# A nanobody against the redox-sensing repressor Rex

A glutamate on a β-strand, its negative charge set between hydrophobic neighbors, marked this site on Rex, a redox-sensing transcriptional repressor from Eubacteriales. All structures and binding effects here were predicted by computation, and none was measured.

Target sequence: MEQGCLSRATMGRLPGYLTYLRSLPDDTRYISAAAIARALSLGEVQVRKDLSAVCGTGKPRVGYERAVLAAAIECRLGVHTGCEAVLVGAGRLGMALLGFGGFAEYGIEIACAFDADPAKISRRVLPLSDLPSYCRLHQVQIGIITVPPDAAQETADLLVGSGIRAIWCFAPVRLELPRGVTVRYENMALSLAHLHQAITHTS

Starting nanobody: QVQLQESGGGLVQPGGSLRLSCAASGFELDPYINRWYRQAPGEEREFVAFIGQNGKVKNYADSVKGRFTISRDNGKNTLYLQMNSLKPEDTAVYFCVARLPDPDESWGQGTQVTVSS

The predicted pose of the binder on its target:
């Protein structure tokens, strides 16, 4: 009913709920928020709020129908409407992102990385020169930038020229992009610095 | 050494169903991204569906969403495409590609699907 925006914290817990629901015996028709909270060592009030935001209130005395709840969570996670991403820059951060399985919980498959350095080429790291043809053939939707700052703009231009219209940029630069290209920037060092300042002198 | 064998095509009436299979030999499907493509006469190959590594992420071309389902049986090392509510526009040779992003990938022979009244 009221299917408003889910908080990032709620979204972060949904994969755990889904994994648990999928682990239950096939003859388990109903599951309560209390049972989920016990199984996952979470607060019951928090679990009730999360499930209500996703699927509405459960039935009194029985909780949620397992199949309906799992389907609602899958819908919010987009697991049946997946997208492919590629990454440019096979340095330490790039390879960590490539190896991280958590994006799949949100329907995102990071297929491979691209790098100009021949020494970086491997099974999952392709020559940068292959990027345009790869994106065209495989209908890639997201480009992730983890190259050093001085290569970031030229990387963005290559991704856009390859048909990419969504960029996730970890380089600490401002990209000049044509209209219609969506970009999100991440700066983990700055985020940590803001946390430090919040605890040392904020008011 | 590495081979893909597509099968399950045939002639079917509009609205009918077919299940395509892609049996892999010489490698395991599970650690790779697996895809179905199709090619109508005189057309370029087009994306149909993919299943991500370990089966977690799936997506489909807009033209087949809701009608086609990609799946994988790791025990049989076989990729499947369940095609329901078939239309004449689905007539094509269907190919599986199963070793992405591995640069040594190659196309198989494909399996013909013909939808005609």

Numbering runs sequentially along each chain, not by an antibody scheme. The glutamate, Rex Glu109, initially met the nanobody's CDR1 and CDR2 loops. Each trial mutated the template, meaning the best design so far, and was compared with it.

## Trial 1: isoleucine 33 to aspartate, lysine 56 to arginine

Ile33 in CDR1 rested against Rex Glu109 and Ala111, and Lys56 in CDR2 against Rex Ala104. The mutations were predicted to be very harmful. No reliable binding mode emerged. Aspartate may have been repelled by Glu109, though the arginine could also have contributed.

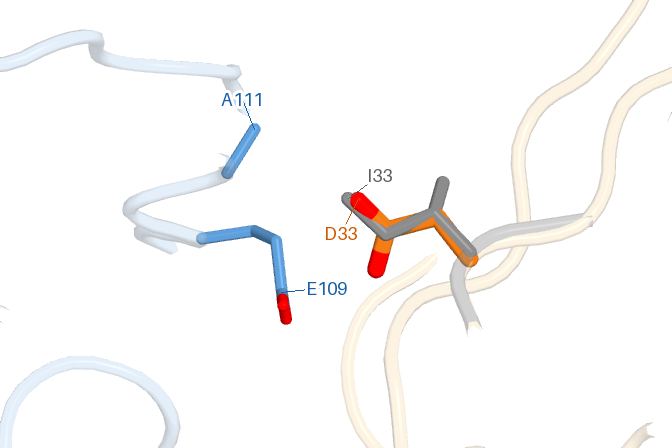
Isoleucine 33 to aspartate near Rex Glu109 and Ala111, designs superimposed, with the old side chain gray, the new one orange and target residues blue. Here and below, any dashes link polar atoms that lie close in one sampled model; the text counts only contacts that most of the models share.

## Trial 2: valine 57 to arginine, aspartate 102 to glutamate

Val57 in CDR2 nestled among Rex Gly82, Ala104, Gly107 and Glu109, while Asp102 in CDR3 had no consistent partner. This variant ranked far worse and could not be placed confidently. A long, charged arginine probably fitted poorly in valine's niche, although it was not tested alone.

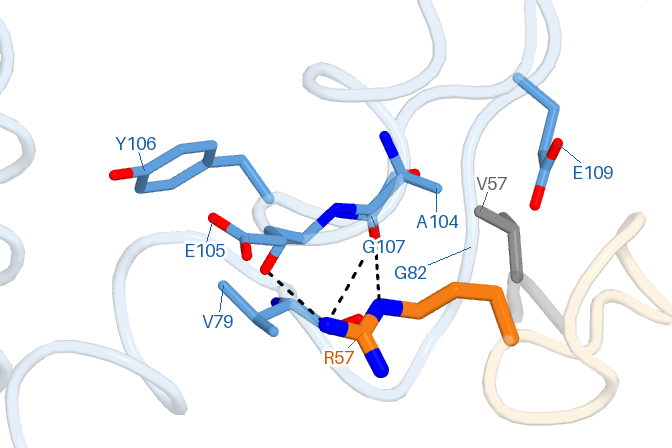
Valine 57 to arginine, with Rex Gly82, Ala104, Gly107 and Glu109.

## Trial 3: lysine 58 to glutamine, proline 101 to arginine

Lys58 in CDR2 made a backbone-to-backbone hydrogen bond with Rex Gly82, and Pro101 in CDR3 grazed Rex Tyr134. The pair was predicted to be harmless but no better, so the template stayed. Gln58 kept that bond and added bonds to Rex His80 and the Val79 backbone, while Arg101 met Rex Leu126. Extra contacts did not guarantee a gain.

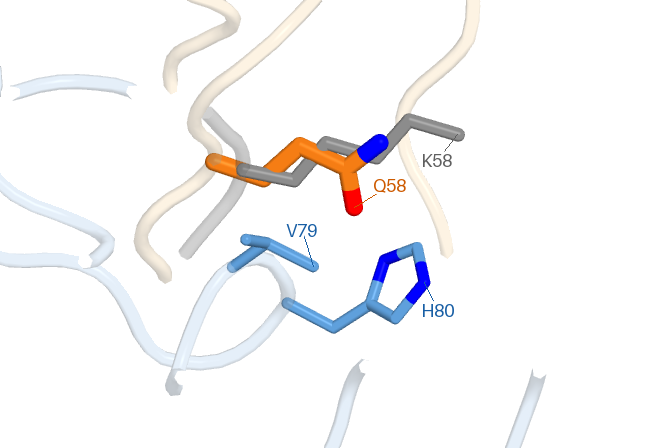
Lysine 58 to glutamine, with Rex Val79 and His80.

## Trial 4: glutamine 53 to arginine, leucine 100 to glycine

Gln53 in CDR2 hydrogen-bonded to Rex Glu109, and Leu100 in CDR3 had no lasting contact. The variant ranked better and became the template.

Arg53 formed a salt bridge with Glu109 and bonded to the backbone of Rex Leu98 and Ile110, despite lying near the positive Rex Arg124. Gly100 brushed Rex Arg123, whose backbone gained a bond from nanobody Arg99, while framework Phe47 left Rex Gln139. Charge pairing plausibly helped, but so might a more flexible CDR3.

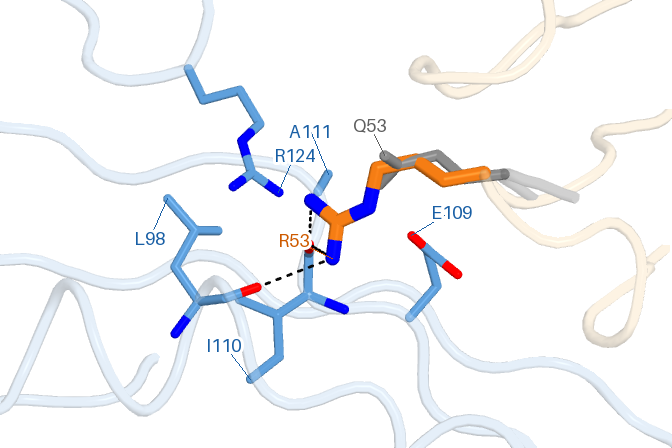
Glutamine 53 to arginine, with Rex Leu98, Glu109, Ile110 and Arg124.

## Trial 5: arginine 99 to aspartate

Arg99 in CDR3 hydrogen-bonded to the backbone of Rex Arg123. Replacing it was predicted to destabilize the complex severely. No dependable arrangement was found. Short, negative aspartate presumably could not take over arginine's role as a hydrogen-bond donor or as a support for the loop.

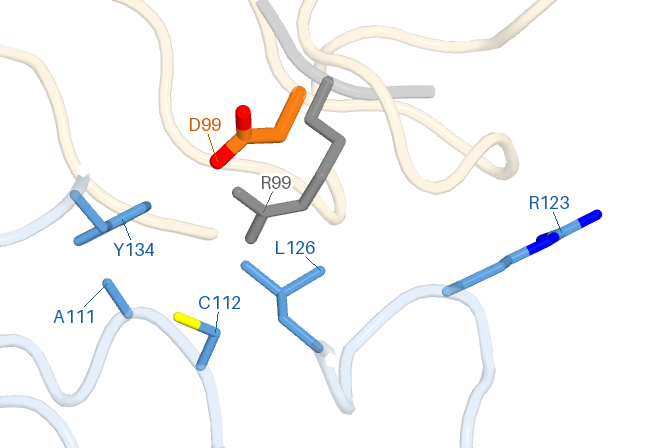
Arginine 99 to aspartate, designs superimposed, with Rex Arg123, Leu126 and Tyr134.

## Trial 6: asparagine 59 to threonine, proline 101 to valine

Asn59 in CDR2 lay against Rex Gly82 and bonded to its backbone, while Pro101 skimmed Rex Arg123. The result was a predicted loss. Thr59 touched Gly82 and Cys83 of Rex without the hydrogen bond, and Val101 still only skimmed Arg123. Threonine's shorter reach may have been the cost, though the mutations were not separated.

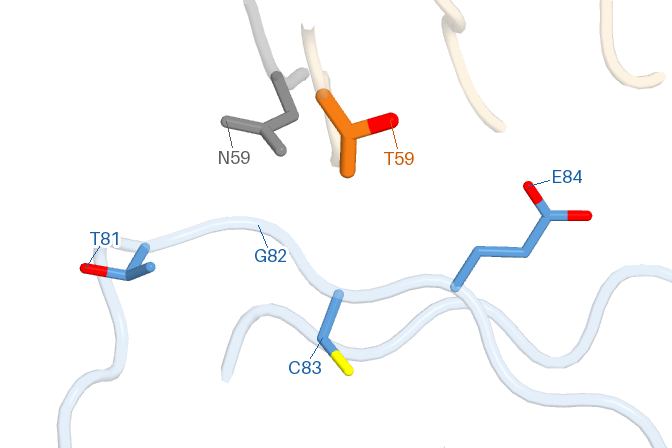
Asparagine 59 to threonine, with Rex Gly82 and Cys83.

## Trial 7: proline 31 to glutamate, asparagine 54 to serine

Pro31 in CDR1 had no regular partner, and Asn54 in CDR2 lightly touched Rex Ala104. These mutations were predicted to be advantageous, and both entered the template.

Glu31 just reached Rex Arg123, and Ser54 stayed by Ala104. Nanobody Arg53 traded its backbone partner Leu98 for Ala111, Lys56 met Rex Glu105, and Phe47 regained Rex Gln139. Nanobody Arg99 and Glu105 lost their bonds to Rex Arg123 and His138, respectively. Attraction to Arg123 or a resettled CDR2 could explain the gain.

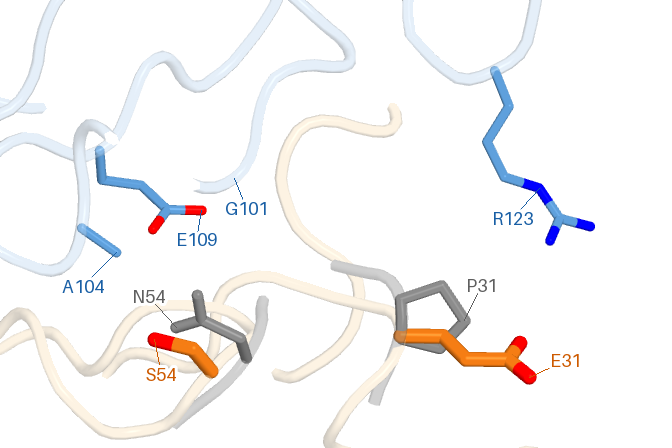
Proline 31 to glutamate and asparagine 54 to serine, with Rex Ala104 and Arg123.

## Trial 8: arginine 35 to phenylalanine

Arg35 in CDR1 formed a salt bridge with Rex Glu84 and hydrogen bonds with Rex Tyr134 and His138. Its mutation brought a large predicted loss. The nanobody bound in a different pose, with Phe35 against Rex Gly161. An uncharged ring could make none of those bonds, which suggested that they anchored the original pose.

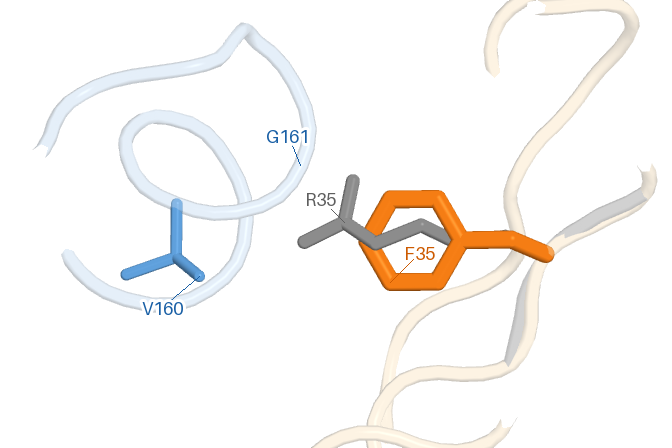
Arginine 35 to phenylalanine, designs superimposed, with Rex Val160 and Gly161.

## Trial 9: arginine 53 to tyrosine, proline 101 to leucine

Arg53 paired with Rex Glu109, bonded to the Ala111 backbone and lay along Arg124, while Pro101 now rested on Rex Cys112 and Tyr134. The variant ranked worse.

Tyr53 bonded to Ala111 and Arg124 but could not form the salt bridge, and nanobody Lys56 lost its own with Rex Glu105. Leu101 touched Rex Cys112 and Leu126. The missing charge pairs perhaps outweighed any relief from repulsion by Arg124.

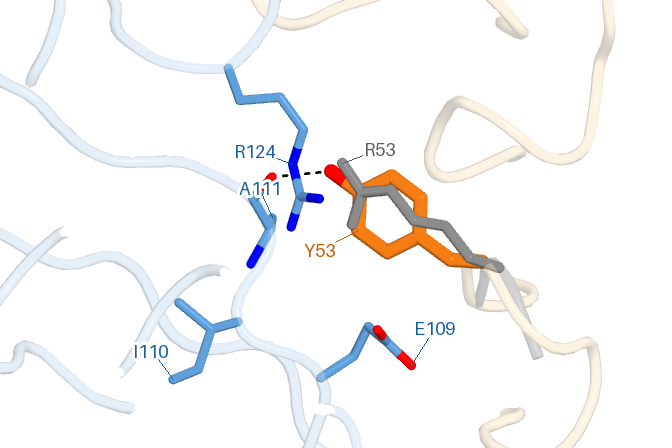
Arginine 53 to tyrosine, with Rex Glu109, Ala111 and Arg124.

## Trial 10: proline 101 to glycine

Pro101 sat against Rex Cys112 and Tyr134. Glycine was predicted to be helpful and was carried forward. It made only faint contact with Rex Ala111, Cys112, Arg124, Leu126 and Tyr134, but nanobody Pro103 reached Rex Ser122 and nanobody Glu105 regained Rex His138. A small, flexible residue probably let CDR3 settle against the surface.

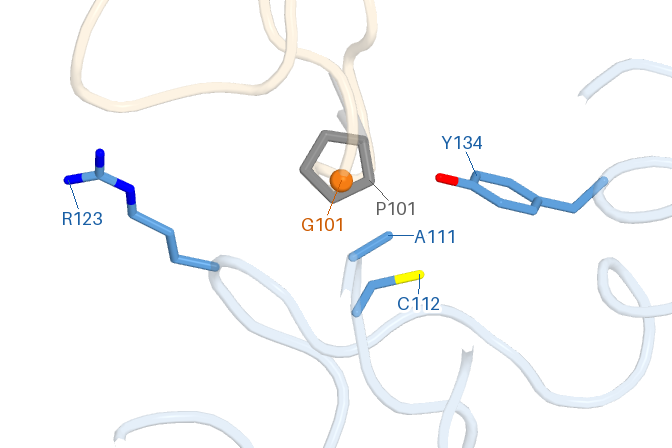
Proline 101 to glycine, with Rex Ala111, Cys112 and Tyr134.

## Trial 11: serine 54 to glycine, lysine 58 to proline

Ser54 grazed Rex Ala104, and Lys58 held the backbone bond to Rex Gly82. Together the mutations were predicted to be highly damaging. Pro58 retained the bond, Gly54 lost contact, and nanobody Lys56 lost its salt bridge. These modest changes did not explain so large a drop, though either substitution could have strained or loosened CDR2.

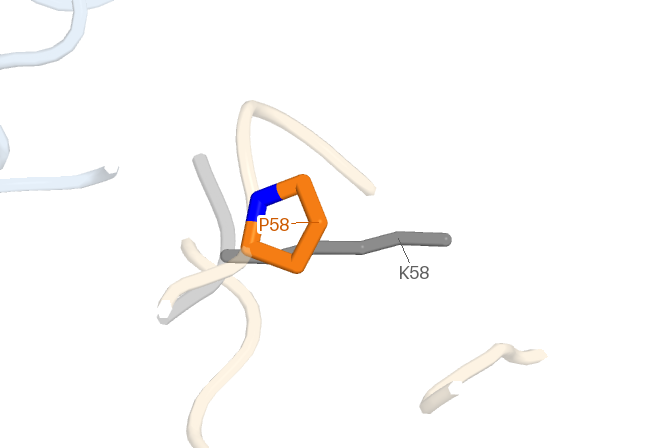
Lysine 58 to proline, with no target residue near enough to draw.

## Trial 12: glycine 52 to asparagine, asparagine 59 to aspartate

In CDR2, Gly52 just touched Rex Glu109 and Asn59 bonded to the Rex Gly82 backbone. The design ranked far worse, with no trustworthy placement. A side chain at 52 may have crowded Glu109, and aspartate lacked the amide that could donate a bond to Gly82.

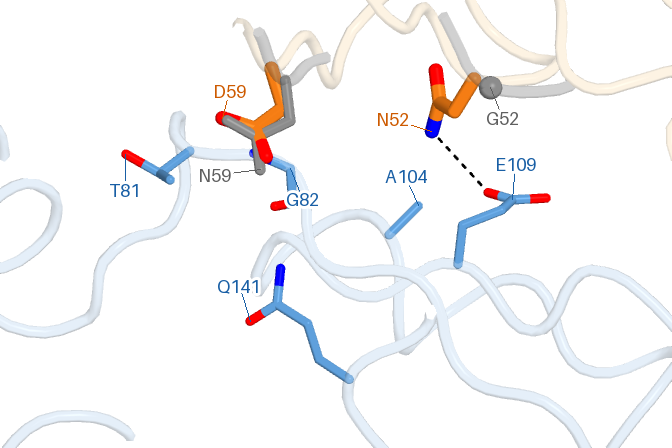
Glycine 52 to asparagine and asparagine 59 to aspartate, with Rex Gly82 and Glu109.

## Trial 13: serine 54 to arginine, glutamate 105 to tyrosine

Ser54 lay lightly on Rex Ala104, and the nanobody's Glu105 in CDR3 hydrogen-bonded to Rex His138. The pair was predicted to destabilize the complex.

Arg54 reached Rex Gly101 and the Gly99 backbone, but Tyr105 found no stable partner. Nanobody Pro103 left Rex Ser122 and Leu126, and Arg53 switched from Ala111 back to Leu98. CDR3's weakened hold may have outweighed the new contacts.

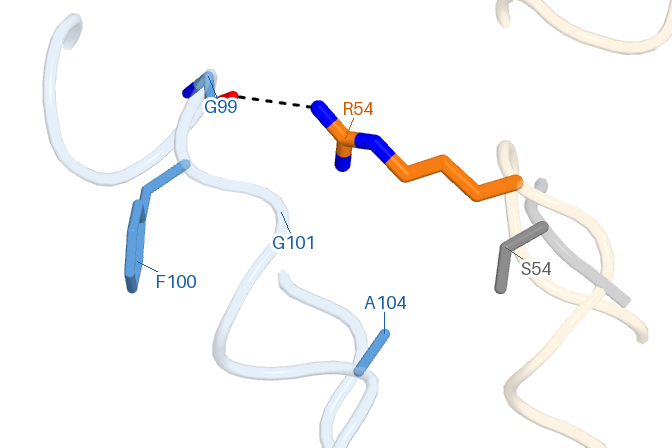
Serine 54 to arginine, with Rex Gly99, Gly101 and Ala104.

## Trial 14: lysine 58 to leucine, glycine 101 to glutamate

Lys58 was bonded to Rex Gly82, and nanobody Gly101 skimmed the patch around Rex Cys112. The mutations were predicted to be harmful.

Leu58 added backbone bonds to Rex Val79 and Thr81 and touched His80, while Glu101 met Rex Leu126. However, nanobody Arg53, Val57 and Pro103 lost Rex Ala111, Ile108 and Ser122, respectively. A side chain at 101 possibly shifted the fit, though leucine's share was unknown.

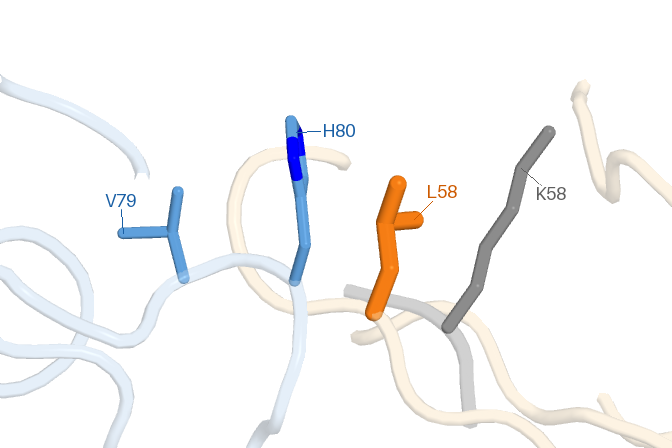
Lysine 58 to leucine, with Rex Val79 and His80.

## Trial 15: glycine 52 to arginine, glycine 101 to arginine

The nanobody's Gly52 and Gly101 lightly touched Rex Glu109 and the Cys112 patch, respectively. A large predicted loss followed, and the binding mode was uncertain. Arg101 had been tolerated in trial 3, hinting at crowding at 52, although that template was different.

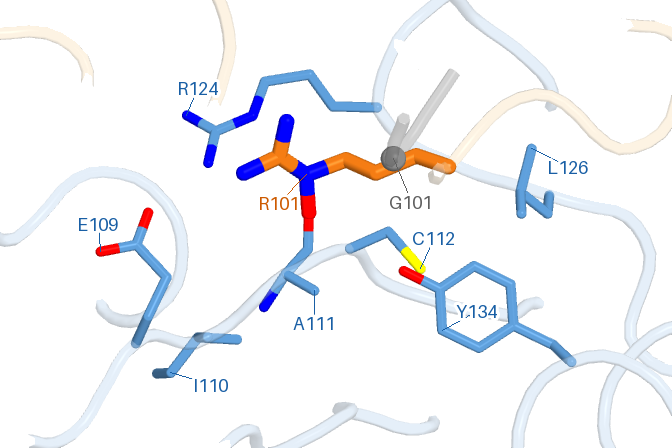
Glycine 101 to arginine, with Rex Cys112, Arg124, Leu126 and Tyr134.

## Trial 16: glycine 52 to histidine, glycine 101 to phenylalanine

The same glycines, beside Rex Glu109 and Cys112, received aromatic rings. The variant ranked far worse and again lacked a credible pose. Added bulk was the likely problem, at either position or both.

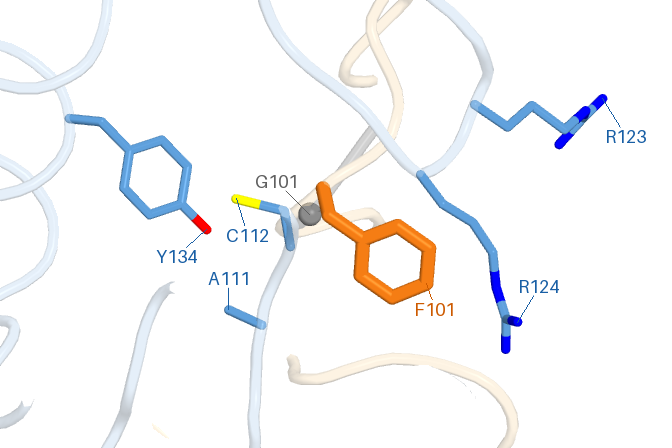
Glycine 101 to phenylalanine, with Rex Ala111, Cys112 and Tyr134.

## Trial 17: glycine 101 to asparagine

Nanobody Gly101 brushed Rex Cys112, Leu126 and their neighbors. Asparagine was predicted to be damaging. It made no persistent contact, nanobody Pro103 left Rex Ser122 and Leu126, and Arg53 lost Rex Ala111. Even a modest side chain apparently disturbed the loop's seating.

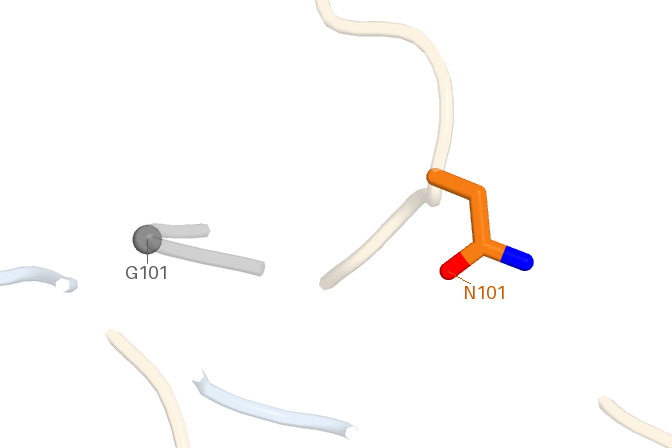
Glycine 101 to asparagine, designs superimposed, with no target residue near enough to draw.

## The final design

The trial 10 design was the overall best. It ranked far better than the start and had a confidently predicted interface, carrying Glu31, Arg53, Ser54, Gly100 and Gly101.

Final nanobody: QVQLQESGGGLVQPGGSLRLSCAASGFELDEYINRWYRQAPGEEREFVAFIGRSGKVKNYADSVKGRFTISRDNGKNTLYLQMNSLKPEDTAVYFCVARGGDPDESWGQGTQVTVSS

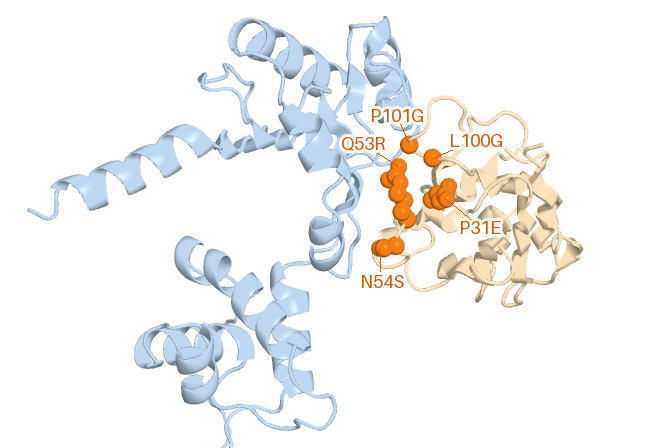
The final complex, with Rex pale blue, the nanobody pale orange and side chains that differ from the start as orange spheres.

## What Rex wants from a binder

The predictions favored complementary charges: nanobody Arg35 against Rex Glu84, Arg53 against Glu109, Lys56 against Glu105 and Glu31 against Arg123, the last a salt bridge in the final model. Of these, only Arg35 was tested alone.

They also favored compact hydrophobic residues at nanobody positions 33 and 57, beside Rex Glu109, and an amide at 59 alongside the backbone bond from 58 to Rex Gly82. Nanobody Tyr32 on Rex Arg123, Tyr37 on Leu137 and His138, and Phe47 on Gln139 supported the modelled interface but were never varied.

In CDR3, the predictions favored Arg99 over aspartate and glycine at 101, with Pro103 on Rex Ser122 and Leu126 and Glu105 on Rex His138. They argued against losing the Arg35 network or adding a side chain at 101. With less certainty, since these mutations came in pairs, they disfavored any side chain at 52, charge at 33 or 57, and proline at 58 combined with glycine at 54.